# Tuning a minibinder against a phage coil-containing protein

A methionine sits in the middle of a largely helical binding site on the target, a coil-containing protein from unclassified Caudoviricetes. A 70-residue minibinder lies across this site, mainly using its helices 1 and 3. All structures and binding effects here are computed predictions, not experimental measurements.

Target sequence: MKMSDKFQLPVFYECDPLSEVAKFSAWQGNGEICKSLFLAFDDCDADLICEAINNHDRMVEEIAEFREALPVIKQMIFSMKTNAHTFSNENVEEVSREGRAAMRLIDKLLAKLNQEGEG

Starting binder: SDELRREMKSIVDAAVRRLVKFFSGVGQPSAESVEKLRRKAEASGSEFGRRYYLRAARTFAILRRLQALV

Structure prediction before any mutation:
């Protein structure tokens, strides 16, 4: 479910200094119509609320992009490690050790990303 | 999460350092480095070498994109 399915983006706010109520709004129709969305009361962090709403879909997409890219990077590192003596002028044992360390870090992050995706 | 972003950046930076060190003369992830690796694939005398360097080119393109994200 995308945030943009729920709200027109970007969302912005105006605060009434007398009532201390923040009014959250968004432009619609390519900037032709300003729509009021909701109110938030005293002591709300309106800047943070707007940031969270406006960045949600991008953050979800970036996490998914990382999750899909990490196995490709891992496979390349494995290929470098496996073929070091054919394609590298560097010390083969150092390349293998560094490759294993990198693959462990990637596995750790993938596990973390998969857990957060389930929760 | 700021912690998750820092971890992702750390892994991207580590992967870039390893690939740049391993593929000397190719440079940092960029349109130029991807093209250099594609040319190495074309110059390869074997199908295995060709696919190896095409995989490297794809990886550099992915790393270029990930660096922009973090």
């Amino acid at each position: 479910m995308k945030m943009s399915d729920k709200f027109q983006l970007p969302v912005f706010y105006e605060c009434d200094p007398l009532s201390e109520v923040a009014k959250f709004s968004a432009w619609q129709g390519n900037g032709e119509i300003c729509k009021s969305l909701f109110l938030a009361f005293d002591d709300c962090d309106a800047d943070l609320i707007c940031e969270a709403i406006n960045n949600h879909d991008r953050m979800v997409e970036e996490i998914a992009e990382f999750r899909e890219a990490l196995p490709v990077i891992k496979q390349m590192i494995f290929s470098m490690k496996t073929n070091a003596h054919t394609f590298s002028n560097e010390n083969v044992e150092e390349v293998s050790r560094e490759g294993r360390a990198a693959m462990r870090l990637i596995d750790k992050l993938l596990a973390k990303l998969n857990q957060e995706g389930e929760g | 999460s700021d912690e998750l972003r820092r971890e992702m950046k750390s892994i991207v930076d580590a992967a870039v350092r390893r690939l740049v060190k391993f593929f000397s003369g190719v440079g940092q992830p960029s349109a130029e480095s991807v093209e250099k690796l594609r040319r190495k694939a074309e110059a390869s005398g074997s199908e295995f070498g060709r696919r190896y360097y095409l995989r490297a080119a794809r990886t550099f393109a992915i790393l270029r994109r990930l660096q922009a994200l973090v």

That methionine is the target's Met76. Each round makes one mutation in the current lead, the best binder so far, beginning with the starting design.

## Round 1: L4Q

Q: What happens when Leu4, early in helix 1, becomes glutamine?

A: Predicted affinity is lower, so leucine stays. Leu4 rests against the target's Ile63 and Leu113, whereas glutamine cannot be placed reliably. A polar amide probably suits this greasy patch poorly.

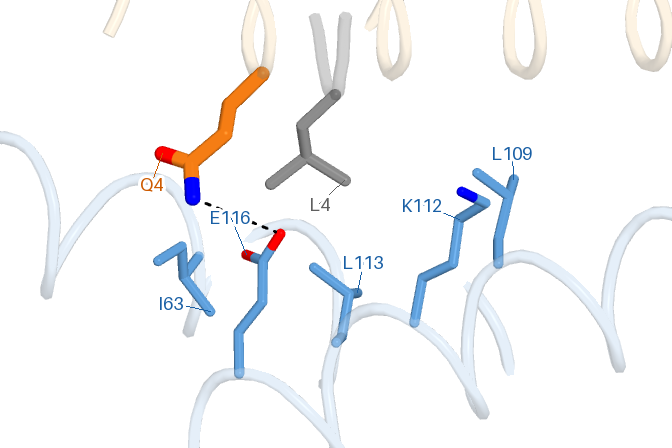
L4Q, with the old side chain gray, the new one orange, and target residues including Ile63 and Leu113 blue. Throughout, dashed lines are the polar contacts of just the one model drawn; some don't hold up in repeat predictions, and the text doesn't count them.

## Round 2: R55Q

Q: How does glutamine fare in place of Arg55 on helix 3?

A: It ranks higher and becomes the current lead. Both residues touch the target's Met76 and hydrogen-bond to its Ser79, but glutamine trades packing against target Gln75 for a hydrogen bond to that residue's backbone. The shorter, neutral side chain may fit this spot more neatly.

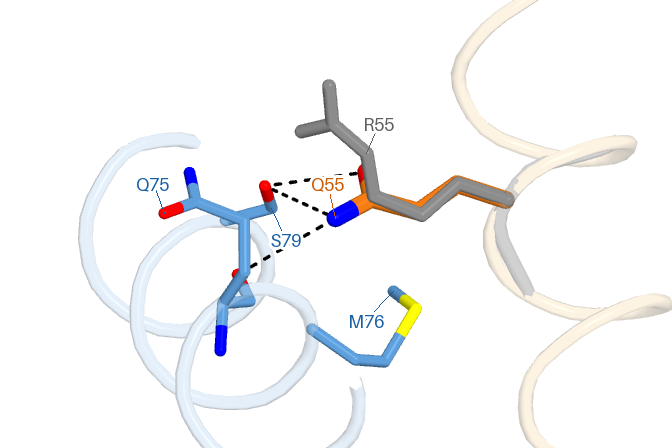
R55Q beside target Gln75, Met76 and Ser79.

## Round 3: I11Y

Q: What if Ile11 on helix 1 becomes tyrosine?

A: The variant is expected to be a far weaker binder and is dropped. Isoleucine nestles against the target's Leu105, Ile106 and Leu109, while tyrosine exchanges Leu105 for Leu70. Binder Met8 also loses target Leu109, and binder Ile62 loses target Ile73, suggesting that the ring wedges the proteins apart.

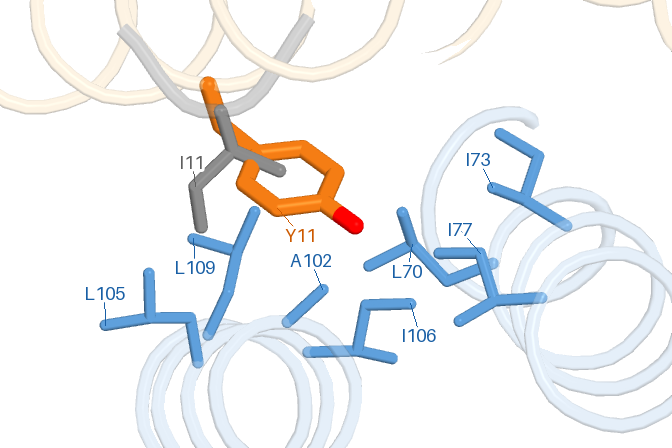
I11Y among target Leu70, Leu105, Ile106 and Leu109.

## Round 4: L66Y

Q: And tyrosine for Leu66, late in helix 3?

A: The calculation strongly disfavors it, and leucine remains. Leu66 lies against the target's Phe66 and Ala69. The tyrosine's position is uncertain, perhaps because its ring finds too little room.

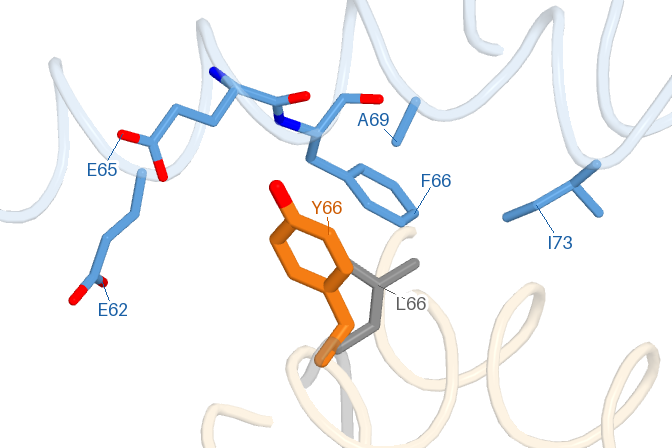
L66Y near target Glu65, Phe66 and Ala69.

## Round 5: E7Q

Q: What follows from turning Glu7 on helix 1 into glutamine?

A: This is predicted to destabilize the complex, so glutamate is kept. Its packing and salt bridge with the target's Lys112 give way to a hydrogen bond, which probably cannot replace the attraction between opposite charges.

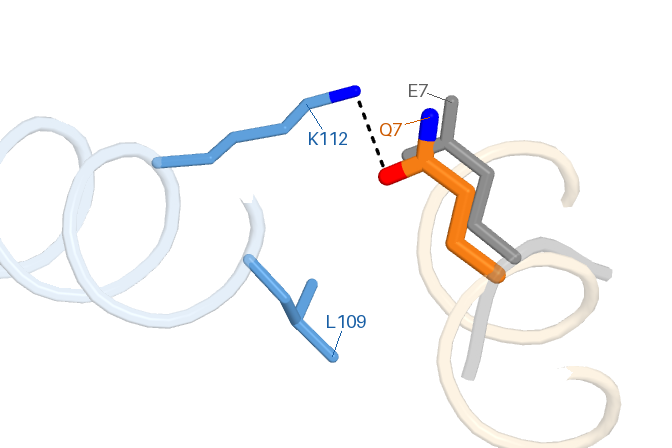
E7Q with target Leu109 and Lys112.

## Round 6: F48M

Q: How does methionine compare with Phe48 on helix 3?

A: The two rank about equally, and the current lead stands. Phenylalanine touches the target's Asn83 and Phe87. Methionine keeps only Phe87, but binder Tyr52 picks up Asn83, which may compensate.

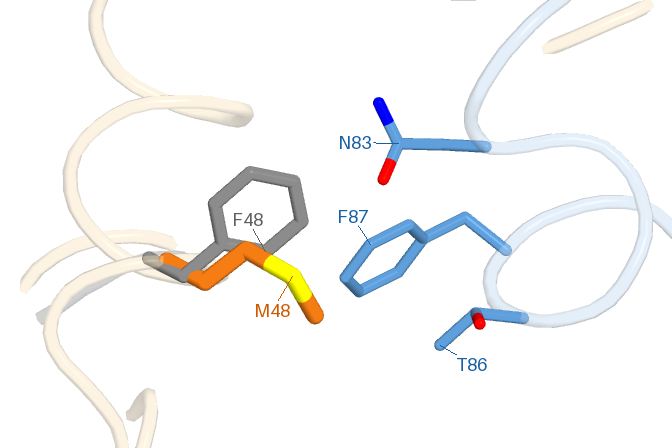
F48M beside target Asn83, Thr86 and Phe87.

## Round 7: L19E

Q: What does glutamate do in place of Leu19 on helix 1?

A: Predicted affinity is far lower, and the mutation is discarded. Leucine leans on the target's Met80, while glutamate has no dependable modelled position. Burying a charge against this nonpolar surface is the likely cost.

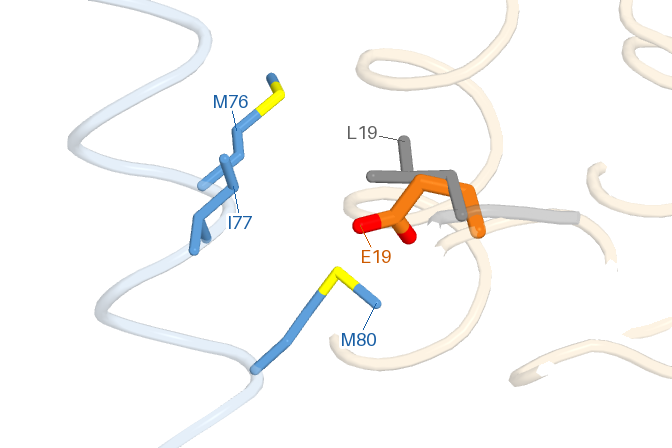
L19E with target Met76, Ile77 and Met80.

## Round 8: I11V

Q: Back at Ile11, what about valine?

A: This is predicted to stabilize the complex greatly, and it is carried forward. Valine meets the same target residues, Leu105, Ile106 and Leu109, with one carbon fewer. Nearby, binder Arg5, Glu7 and Met8 gain contacts with target Met59, Leu109 and Glu62, respectively. The smaller side chain seems to let helix 1 settle closer.

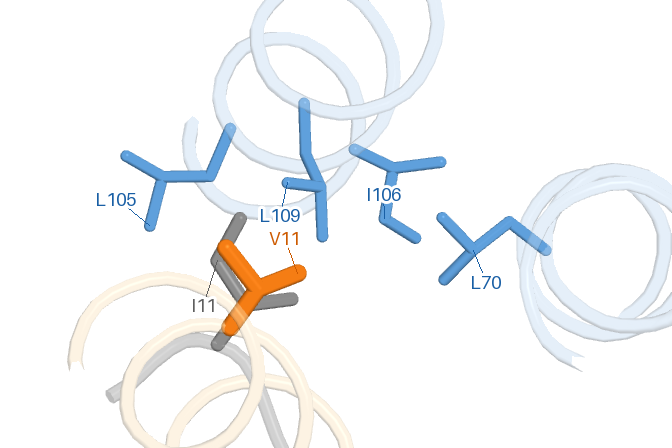
I11V among target Leu70, Leu105, Ile106 and Leu109.

## Round 9: Y52F

Q: What if Tyr52 on helix 3 becomes phenylalanine?

A: The calculation favors this mutation, and it joins the current lead. The ring still touches the target's Met76, Ser79 and Phe87, and now reaches Met80 too. Without its hydroxyl, it may sit more comfortably among these mostly nonpolar neighbors.

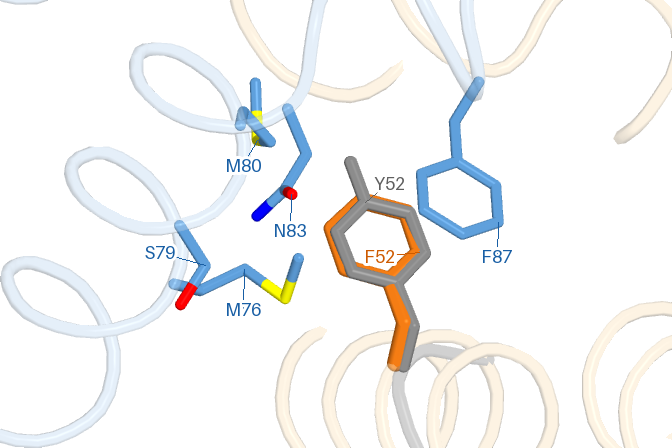
Y52F with target Met76, Ser79, Met80 and Phe87.

## Round 10: T59N

Q: How does asparagine do in place of Thr59, midway along helix 3?

A: It ranks far lower, so threonine stays. Threonine fits against the target's Ile73 and Met76, whereas asparagine's placement is unresolved. Threonine's methyl group probably supplies nonpolar packing that an amide cannot.

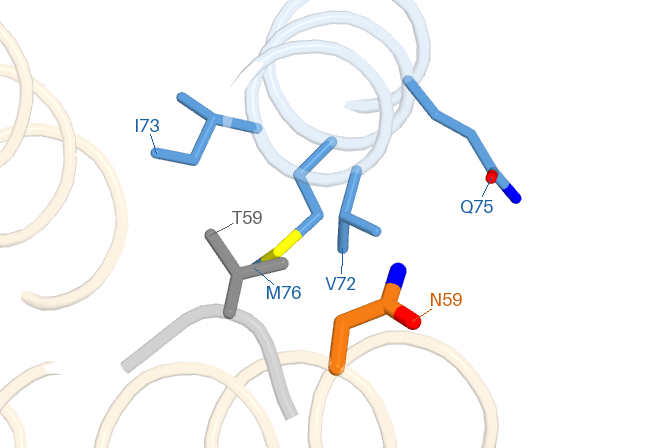
T59N near target Val72, Ile73 and Met76.

## Round 11: R18Q

Q: What comes of exchanging Arg18 on helix 1 for glutamine?

A: A weaker binder is expected, and arginine is retained. Glutamine preserves packing with the target's Met80 and Glu98 but gives up salt bridges to its Glu90 and Glu98. Binder Lys21 also loses its bridge to Glu90. This acidic patch appears to prefer a positive partner.

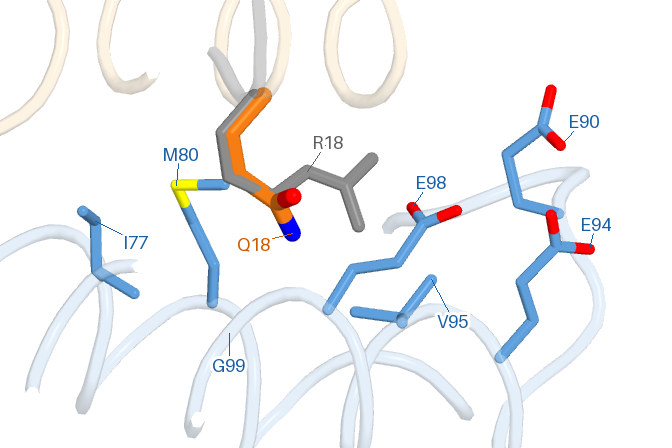
R18Q with target Met80, Glu90, Glu94 and Glu98.

## Round 12: A56I

Q: What happens when Ala56 on helix 3 becomes isoleucine?

A: Predicted affinity is much lower, so alanine remains. Either residue touches the target's Met76, but with isoleucine, binder Phe23 loses Met76 and binder Phe52 loses target Met80. The added bulk likely displaces its neighbors.

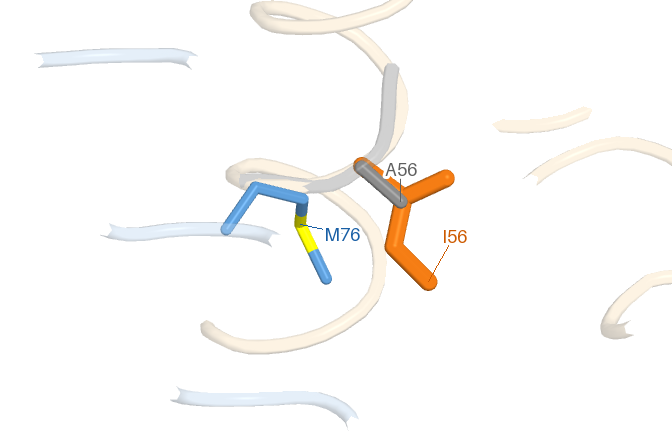
A56I beside target Met76.

## Round 13: F22V

Q: And valine for Phe22, at the end of helix 1?

A: The variant ranks lower and is set aside. Phenylalanine spans the target's Met80, Ala84, Phe87, Ser88 and Val95. Valine reaches only Met80, presumably leaving much of the pocket empty.

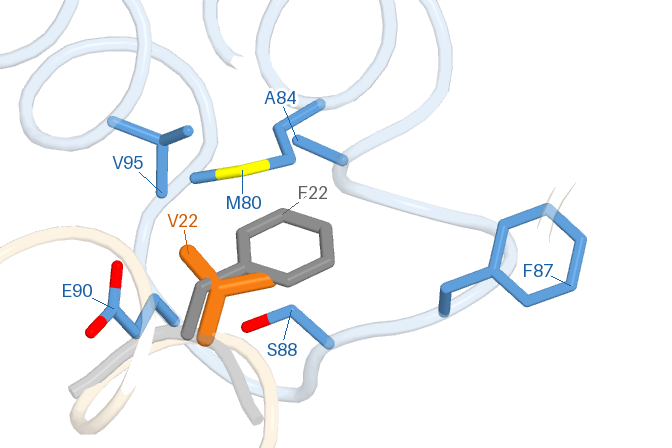
F22V among target Met80, Ala84, Phe87, Ser88 and Val95.

## Round 14: V11T

Q: What if Val11 now becomes threonine?

A: Predicted affinity is essentially unchanged, and valine stays. Threonine has nearly the same branched shape and keeps the contacts with target Leu105, Ile106 and Leu109. Alongside isoleucine and tyrosine, this suggests that size matters more here than a little polarity.

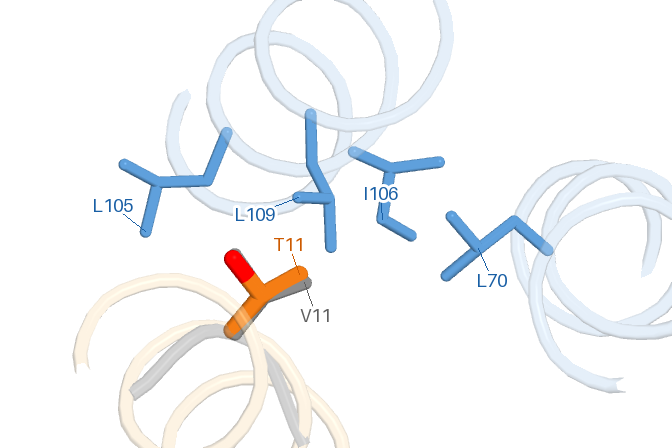
V11T with target Leu105, Ile106 and Leu109.

## Round 15: L19F

Q: Returning to Leu19, how does phenylalanine fare?

A: The calculation has no clear preference, so leucine is kept. The ring holds on to target Met80 and swaps Ile77 for Met76. Meanwhile, binder Arg18 and Phe23 lose target Met80 and Met76, respectively, and binder Gln55 loses its hydrogen bond to target Ser79. The contacts alone do not explain the tie.

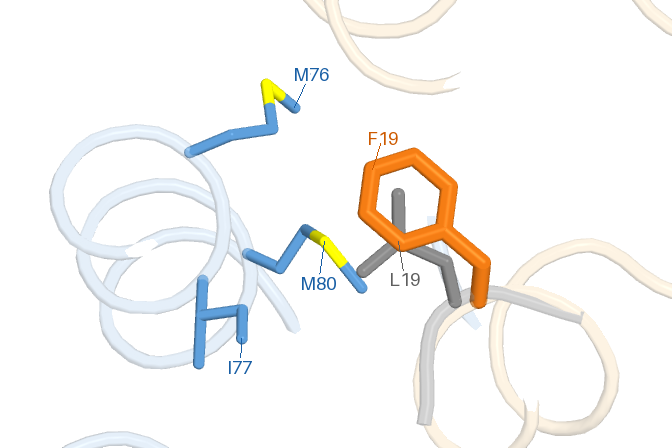
L19F beside target Met76, Ile77 and Met80.

## Round 16: S1N

Q: What does asparagine do in place of Ser1, at the binder's N-terminus?

A: It ranks about the same and is not adopted. Both residues only graze the target's Met59, so this loop position probably contributes little.

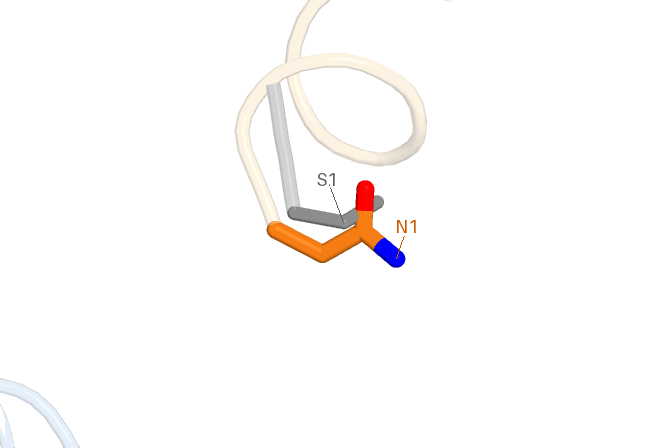
S1N, with no target residue near enough to be drawn.

## The resulting design

The best design overall is R55Q+I11V+Y52F. It is expected to be a far stronger binder than the start, and its interface is predicted with confidence.

Final binder: SDELRREMKSVVDAAVRRLVKFFSGVGQPSAESVEKLRRKAEASGSEFGRRFYLQAARTFAILRRLQALV

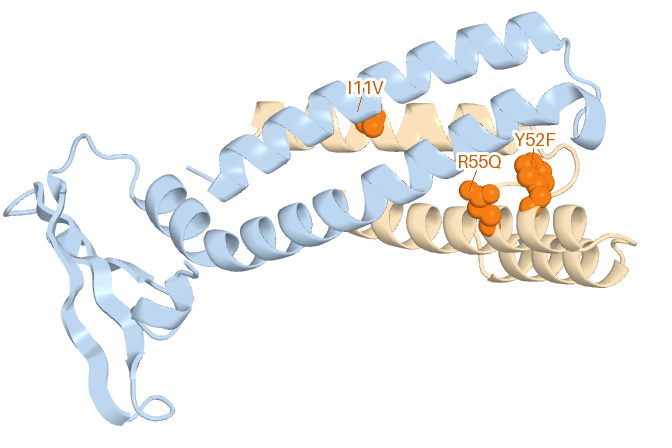
The final complex, with the target pale blue, the binder pale orange, and the side chains of R55Q+I11V+Y52F as orange spheres.

## What this target wants

The predictions favor a nonpolar core with closely matched side-chain sizes. On binder helix 1, that means leucine at 4, leucine or phenylalanine at 19, and a large ring at 22. Position 11 does best with a small branched residue, valine or threonine, facing the target's Leu105, Ile106 and Leu109.

On helix 3, the favored set around the target's Met76 is binder Phe52, a hydrogen-bonding Gln55, a small Ala56 and Thr59, with Leu66 farther along. Position 48 accepts phenylalanine or methionine.

Beside the core, the calculation prefers complementary charges: binder Glu7 opposite target Lys112, and binder Arg18 opposite target Glu90 and Glu98. It disfavors neutralizing either binder residue, shrinking position 22 or putting glutamine at 4. The largest predicted penalties come from extra bulk at 11, 56 or 66, a negative charge at 19, and asparagine at 59.